Scientist: The target is an HTH dtxR-type domain-containing protein from the Terrabacteria group: MTSSELNYLIKLDLLRKDNEIVRMTMLAKEAGVSKPSMLQALEKFEKMNILKKDDKNILFTEEGKKMFDDYKLLVDYIANHFIAHCHTKVEQALDDAINAVCAVSDECRNGLTNFIKQMVRK

The starting design is a 63-residue minibinder: MAEELKKAFRAALRNFKKNPNKNKNKRPLVALFFFFINELKKMGEVEEAEELREELIEVLEEQ

Predicted structure:
Amino acid sequence: MTSSELNYLIKLDLLRKDNEIVRMTMLAKEAGVSKPSMLQALEKFEKMNILKKDDKNILFTEEGKKMFDDYKLLVDYIANHFIAHCHTKVEQALDDAINAVCAVSDECRNGLTNFIKQMVRK
Amino acid sequence: MAEELKKAFRAALRNFKKNPNKNKNKRPLVALFFFFINELKKMGEVEEAEELREELIEVLEEQ
Repeated sequence: MTSSELNYLIKLDLLRKDNEIVRMTMLAKEAGVSKPSMLQALEKFEKMNILKKDDKNILFTEEGKKMFDDYKLLVDYIANHFIAHCHTKVEQALDDAINAVCAVSDECRNGLTNFIKQMVRK
Repeated sequence: MAEELKKAFRAALRNFKKNPNKNKNKRPLVALFFFFINELKKMGEVEEAEELREELIEVLEEQ
């Protein structure tokens, strides 16, 4: 998953908290991208069983929500570290965390996820 | 937990070393490597944290 794709899913999650119906045009506007670019990403997400459509409403699948929640946990934890220890502004810290999480291997992400989940269980 | 962090760090470092065209992600990845090192220090694994720091510096100097 690319950093742009993860950013689209983060925007979708935010929109779904405030809206019963999230259309492709709403998501494209929120993400600041063209409608054709968003359509291409949505087709990929559907093929990967990350997102589904109910009529025009864009939804997470159960599998997609679980995967997204793990990515978001990593991004938030790492961004908070950048703010606290690197004095990075919030917007830059979030962007850096998204880019780092997407640039590493599945082995690295899995190890980080397990570590963070163990820390939270304390 | 320390062994899980070391394993994840080295996996990320191997991938970083093999993919030189990932330079646009260099700053976020270097910051992430220091995140690993800091978490080991918080756990009291100072020797392991220093070991990983030396590995990172060696790779960065080859760049």

Where do they meet?

Colleague: The binder's first two helices lie against a mostly helical target surface, including nonpolar I78, F82, L112, F115 and M119 and acidic D96 and E107. All structures and outcomes here are computed predictions about that interface, not measurements.

Scientist: Call the running best the template. What does M to I at binder position 43 do?

Colleague: It is predicted to strengthen binding and becomes the template. In helix 2, M43 only grazes the target's F115, whereas I43 packs against its M119. The stiffer, branched side chain may fit this nonpolar patch better. Binder E39 also gains packing and a hydrogen bond with target Y77.

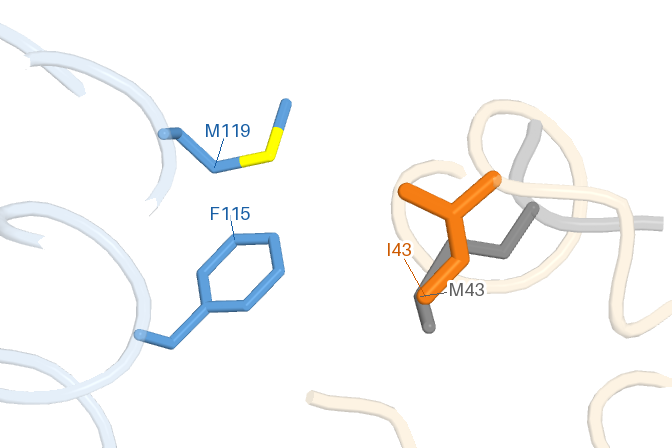
M to I at position 43 near target F115 and M119, with the old side chain gray, the new one orange and target residues blue. The close-ups each come from a single predicted structure, whose polar contacts are dashed; only those that persist from model to model count as bonds in the text.

Scientist: And K to Y at position 26?

Colleague: The calculation favors it, so it is kept. Neither side chain at this helix 2 position holds a target contact, and binder A11 and N15 lose contacts with target C108 and A103. The contacts don't explain the gain.

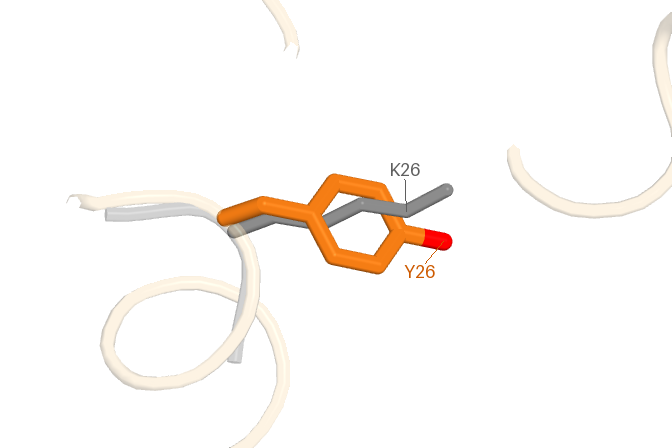
K to Y at position 26, with no target residue close enough to draw.

Scientist: What about R to Y at position 14?

Colleague: That is expected to reduce affinity, so R14 stays. From helix 1 it forms a salt bridge with target E107. Tyrosine makes no lasting contact, and losing the charge pair is the likely cost.

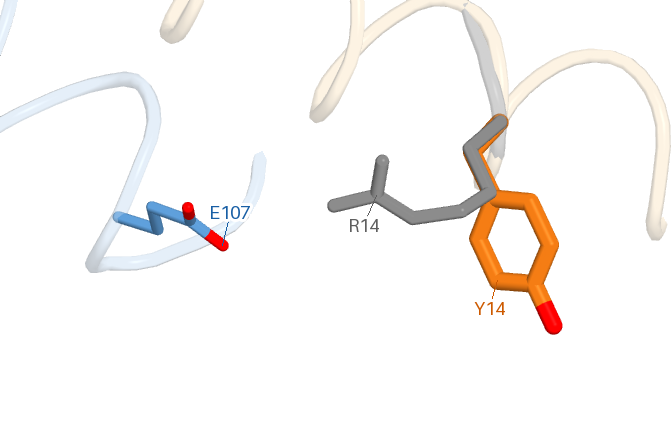
R to Y at position 14, near target E107.

Scientist: R to Q at position 27, with I to E at 43?

Colleague: The pair is predicted to weaken binding greatly and is dropped. No reliable bound arrangement emerges. In the template, R27 has no stable contact, while I43 now rests on target F115. A charge may suit that nonpolar spot poorly, but the mutations aren't tested apart.

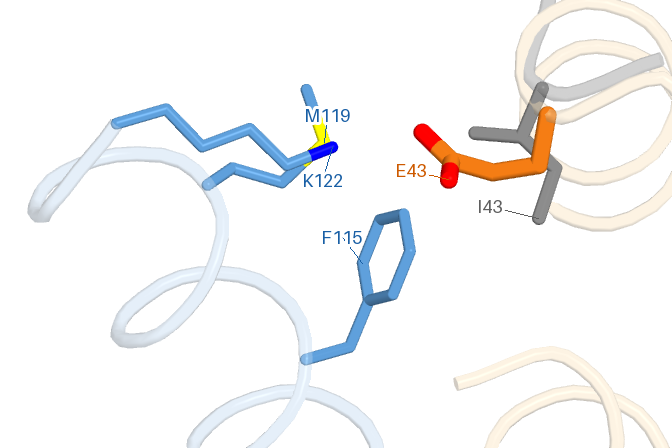
I to E at position 43, near target F115, M119 and K122.

Scientist: L to N at position 5, with F to M at 34?

Colleague: This variant is strongly disfavored by the calculation, and its placement is uncertain. L5 in helix 1 packs against target F115, while F34 in helix 2 just brushes target H81. Polar asparagine plausibly replaces leucine badly against an aromatic ring. The template stands.

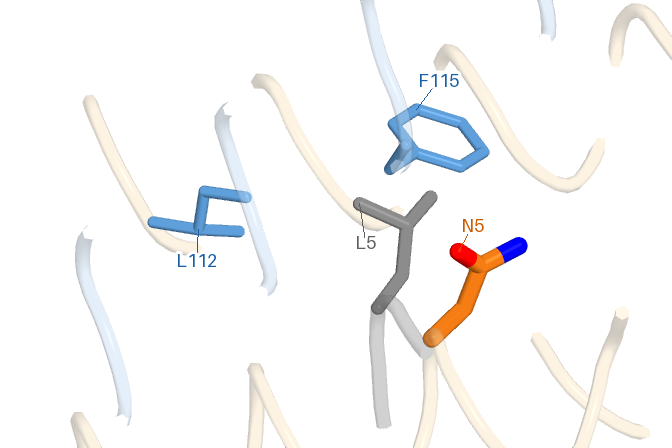
L to N at position 5, near target L112 and F115.

Scientist: A to I at position 8, with E to D at 39?

Colleague: Expected affinity falls sharply, with no dependable pose, so neither is kept. A8 in helix 1 sits against target C108 and G111, where isoleucine may be too bulky. E39 in helix 2 hydrogen-bonds to target Y77 and packs on it and F115, which the shorter aspartate might not reach.

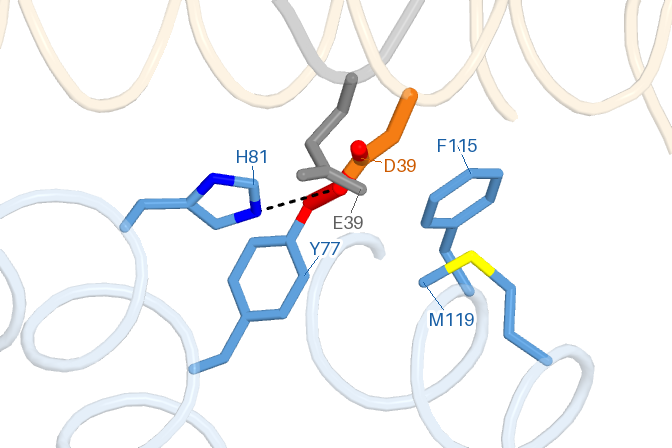
E to D at position 39, near target Y77, H81, F115 and M119.

Scientist: E to K at position 4, with I to A at 43?

Colleague: These are predicted to weaken binding substantially and are set aside. The complex can't be modelled with confidence. E4 in helix 1 lightly touches target G111, N114, F115 and Q118. Reversing its charge could matter, as could trimming away I43's packing on F115.

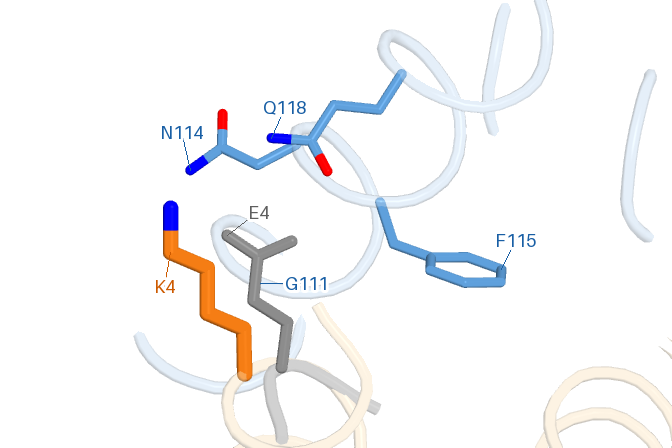
E to K at position 4, near target G111, N114, F115 and Q118.

Scientist: L to Y at position 5, with K to I at 42?

Colleague: The calculation heavily disfavors them, leaving the template unchanged. Y5 still packs on target F115, and position 42 in helix 2 trades a faint touch of target Y77 for one of H81. Binder K7 even gains a salt bridge to target E107, so the contacts leave the loss unexplained.

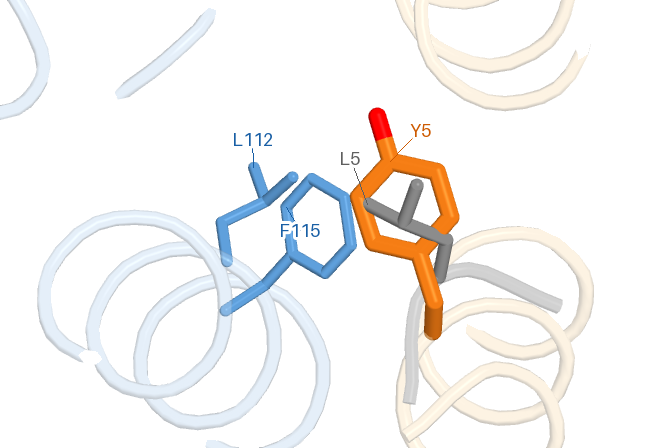
L to Y at position 5, near target L112 and F115.

Scientist: E to V at position 4, alone?

Colleague: It is expected to reduce affinity and isn't adopted. Valine packs on target G111, but lacks glutamate's light contacts with N114, F115 and Q118. A longer, polar side chain may better suit this partly polar edge.

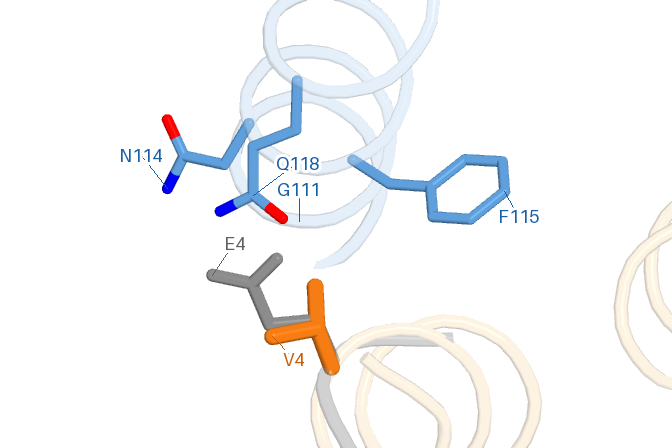
E to V at position 4, near target G111, N114, F115 and Q118.

Scientist: F to Y at position 34, with F to M at 36?

Colleague: Together they are predicted to strengthen binding, and both enter the template. Y34 gives up the slight touch of target H81. M36 in helix 2 keeps phenylalanine's packing on target L112 but not C108. Binder A8 gains contact with L112, and E4 with target N114, so flexible methionine may let helix 1 settle closer, though Y34 could contribute.

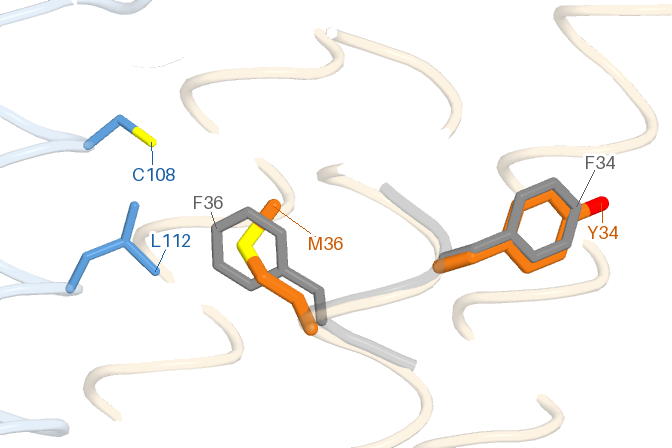
F to M at position 36 and F to Y at 34, with target C108 and L112.

Scientist: N to T at position 15, A to L at 31 and E to Q at 54?

Colleague: The trio is expected to enhance affinity and is carried forward. In helix 2, L31 retains alanine's contact with target F82 and also reaches D96, as does binder R27. Position 15 in helix 1 shifts a marginal contact from target S105 to A103, and position 54 in helix 3 stays off the interface. Leucine may fill space better, but its effect isn't isolated.

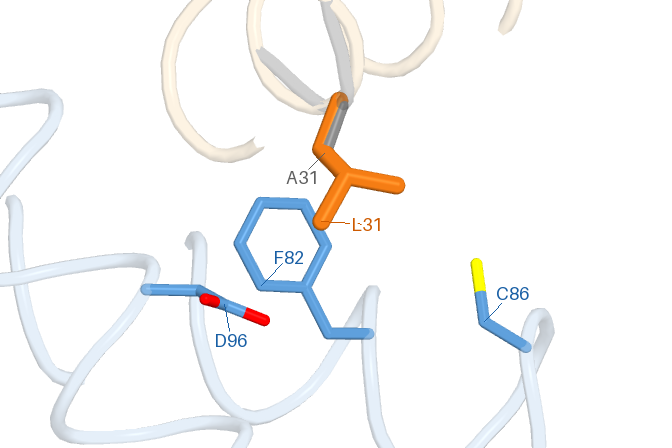
A to L at position 31, near target F82, C86 and D96.

Scientist: M to S at position 1, E to S at 4 and A to W at 8?

Colleague: Predicted binding is much weaker, so the template holds. S1 barely reaches target F115, where M1 packs. S4 loses glutamate's packing on target N114 and its hydrogen bonds to Q118 and the F115 backbone. W8 keeps target C108 and G111 but trades L112 for E107. Binder A11's packing and R14's salt bridge disappear, perhaps because tryptophan pushes helix 1 away.

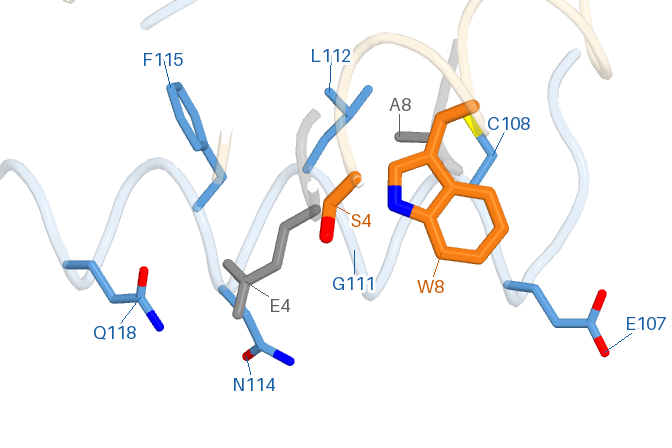
A to W at position 8 and E to S at 4, with target residues including E107, C108, G111 and F115.

Scientist: N to K at position 21, with L to F at 40?

Colleague: Expected affinity is essentially unchanged, and neither is kept. Loop position 21 and helix 2 position 40 lack persistent target contacts before and after. Binder E4 loses its hydrogen bonds to target F115 and Q118, suggesting those are dispensable.

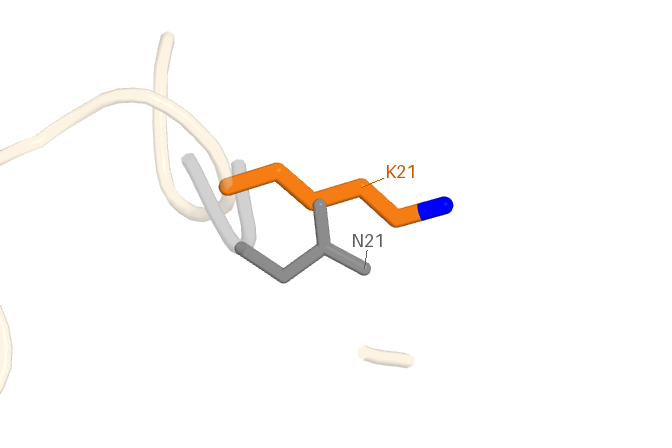
N to K at position 21, with no target residue within drawing range.

Scientist: A to K at position 8, with L to P at 31?

Colleague: This combination is strongly disfavored, yields no trustworthy pose and is discarded. Lysine may not fit where A8 meets target C108, G111 and L112. Proline could distort helix 2 where L31 meets target F82 and D96.

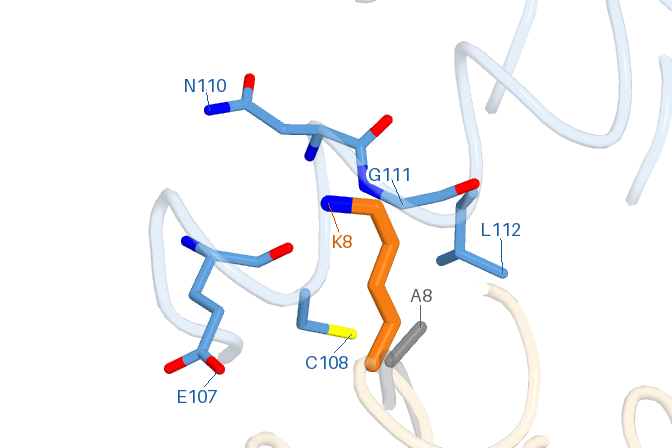
A to K at position 8, overlaid on the earlier design's pose, near target E107, C108, N110, G111 and L112.

Scientist: N to T at position 19, with E to S at 62?

Colleague: They are predicted to strengthen binding and join the template. Neither loop position 19 nor helix 3 position 62 engages the target, before or after. Binder K24 gains a hydrogen bond to target S3, while R27 loses packing on target D96, so the benefit is probably indirect.

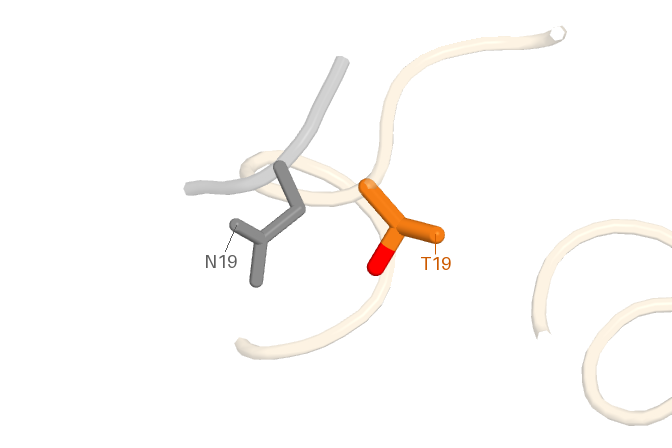
N to T at position 19, with no target residue near enough to show.

Scientist: L to P at position 5, with L to V at 31?

Colleague: A large drop in affinity is expected, so both leucines stay. P5 still meets target F115, and V31 adds target A100 to F82 and D96. However, binder E4, K24 and N25 lose contacts with target N114, S3 and A103, while P28 and Y34 gain others. Proline and valine both suit helices less well than leucine, which may shift the fit.

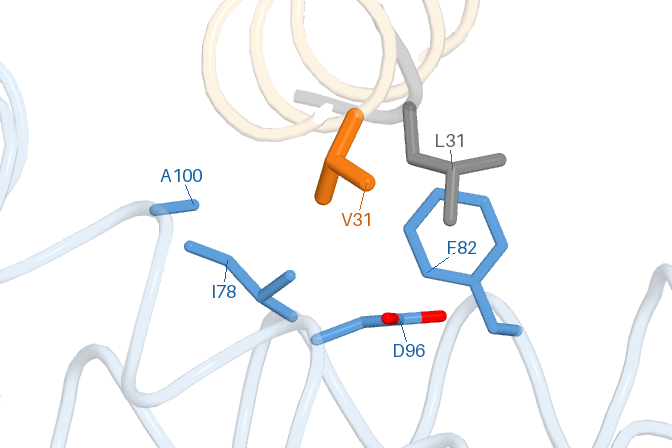
L to V at position 31, near target I78, F82, D96 and A100.

Scientist: Which design comes out best overall?

Colleague: The template carrying T15, T19, Y26, L31, Y34, M36, I43, Q54 and S62. It is predicted to bind far more strongly than the start, with a confidently modelled interface: MAEELKKAFRAALRTFKKTPNKNKNYRPLVLLFYFMINELKKIGEVEEAEELRQELIEVLESQ

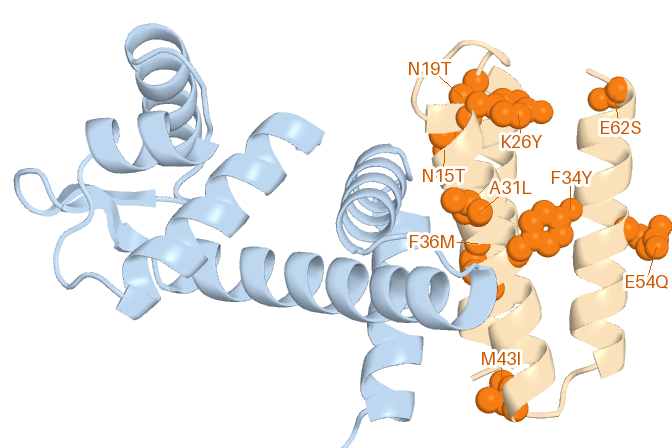
The final complex, with the target pale blue, the binder pale orange and side chains that differ from the start as orange spheres.

Scientist: So what does this target want from a binder?

Colleague: The predictions favor a nonpolar face on two helices. Binder M1 and L5 cover target F115, I43 meets M119, M36 meets L112, and L31 meets F82. Binder P28, L32 and F35, never varied, pack across the target's A100, I78 and Y77 region. Small A8 fits against target C108 and G111.

Around that face, they favor binder R14 paired with target E107, and glutamate at position 4. The best design also pairs binder R27 with target D96, and E39 with Y77.

They argue against losing R14's charge or putting valine at 4. Bulk at 8, replacing L5, alanine or glutamate at 43, and proline at 5 or 31 also look worth avoiding, though that evidence comes only from combined mutations.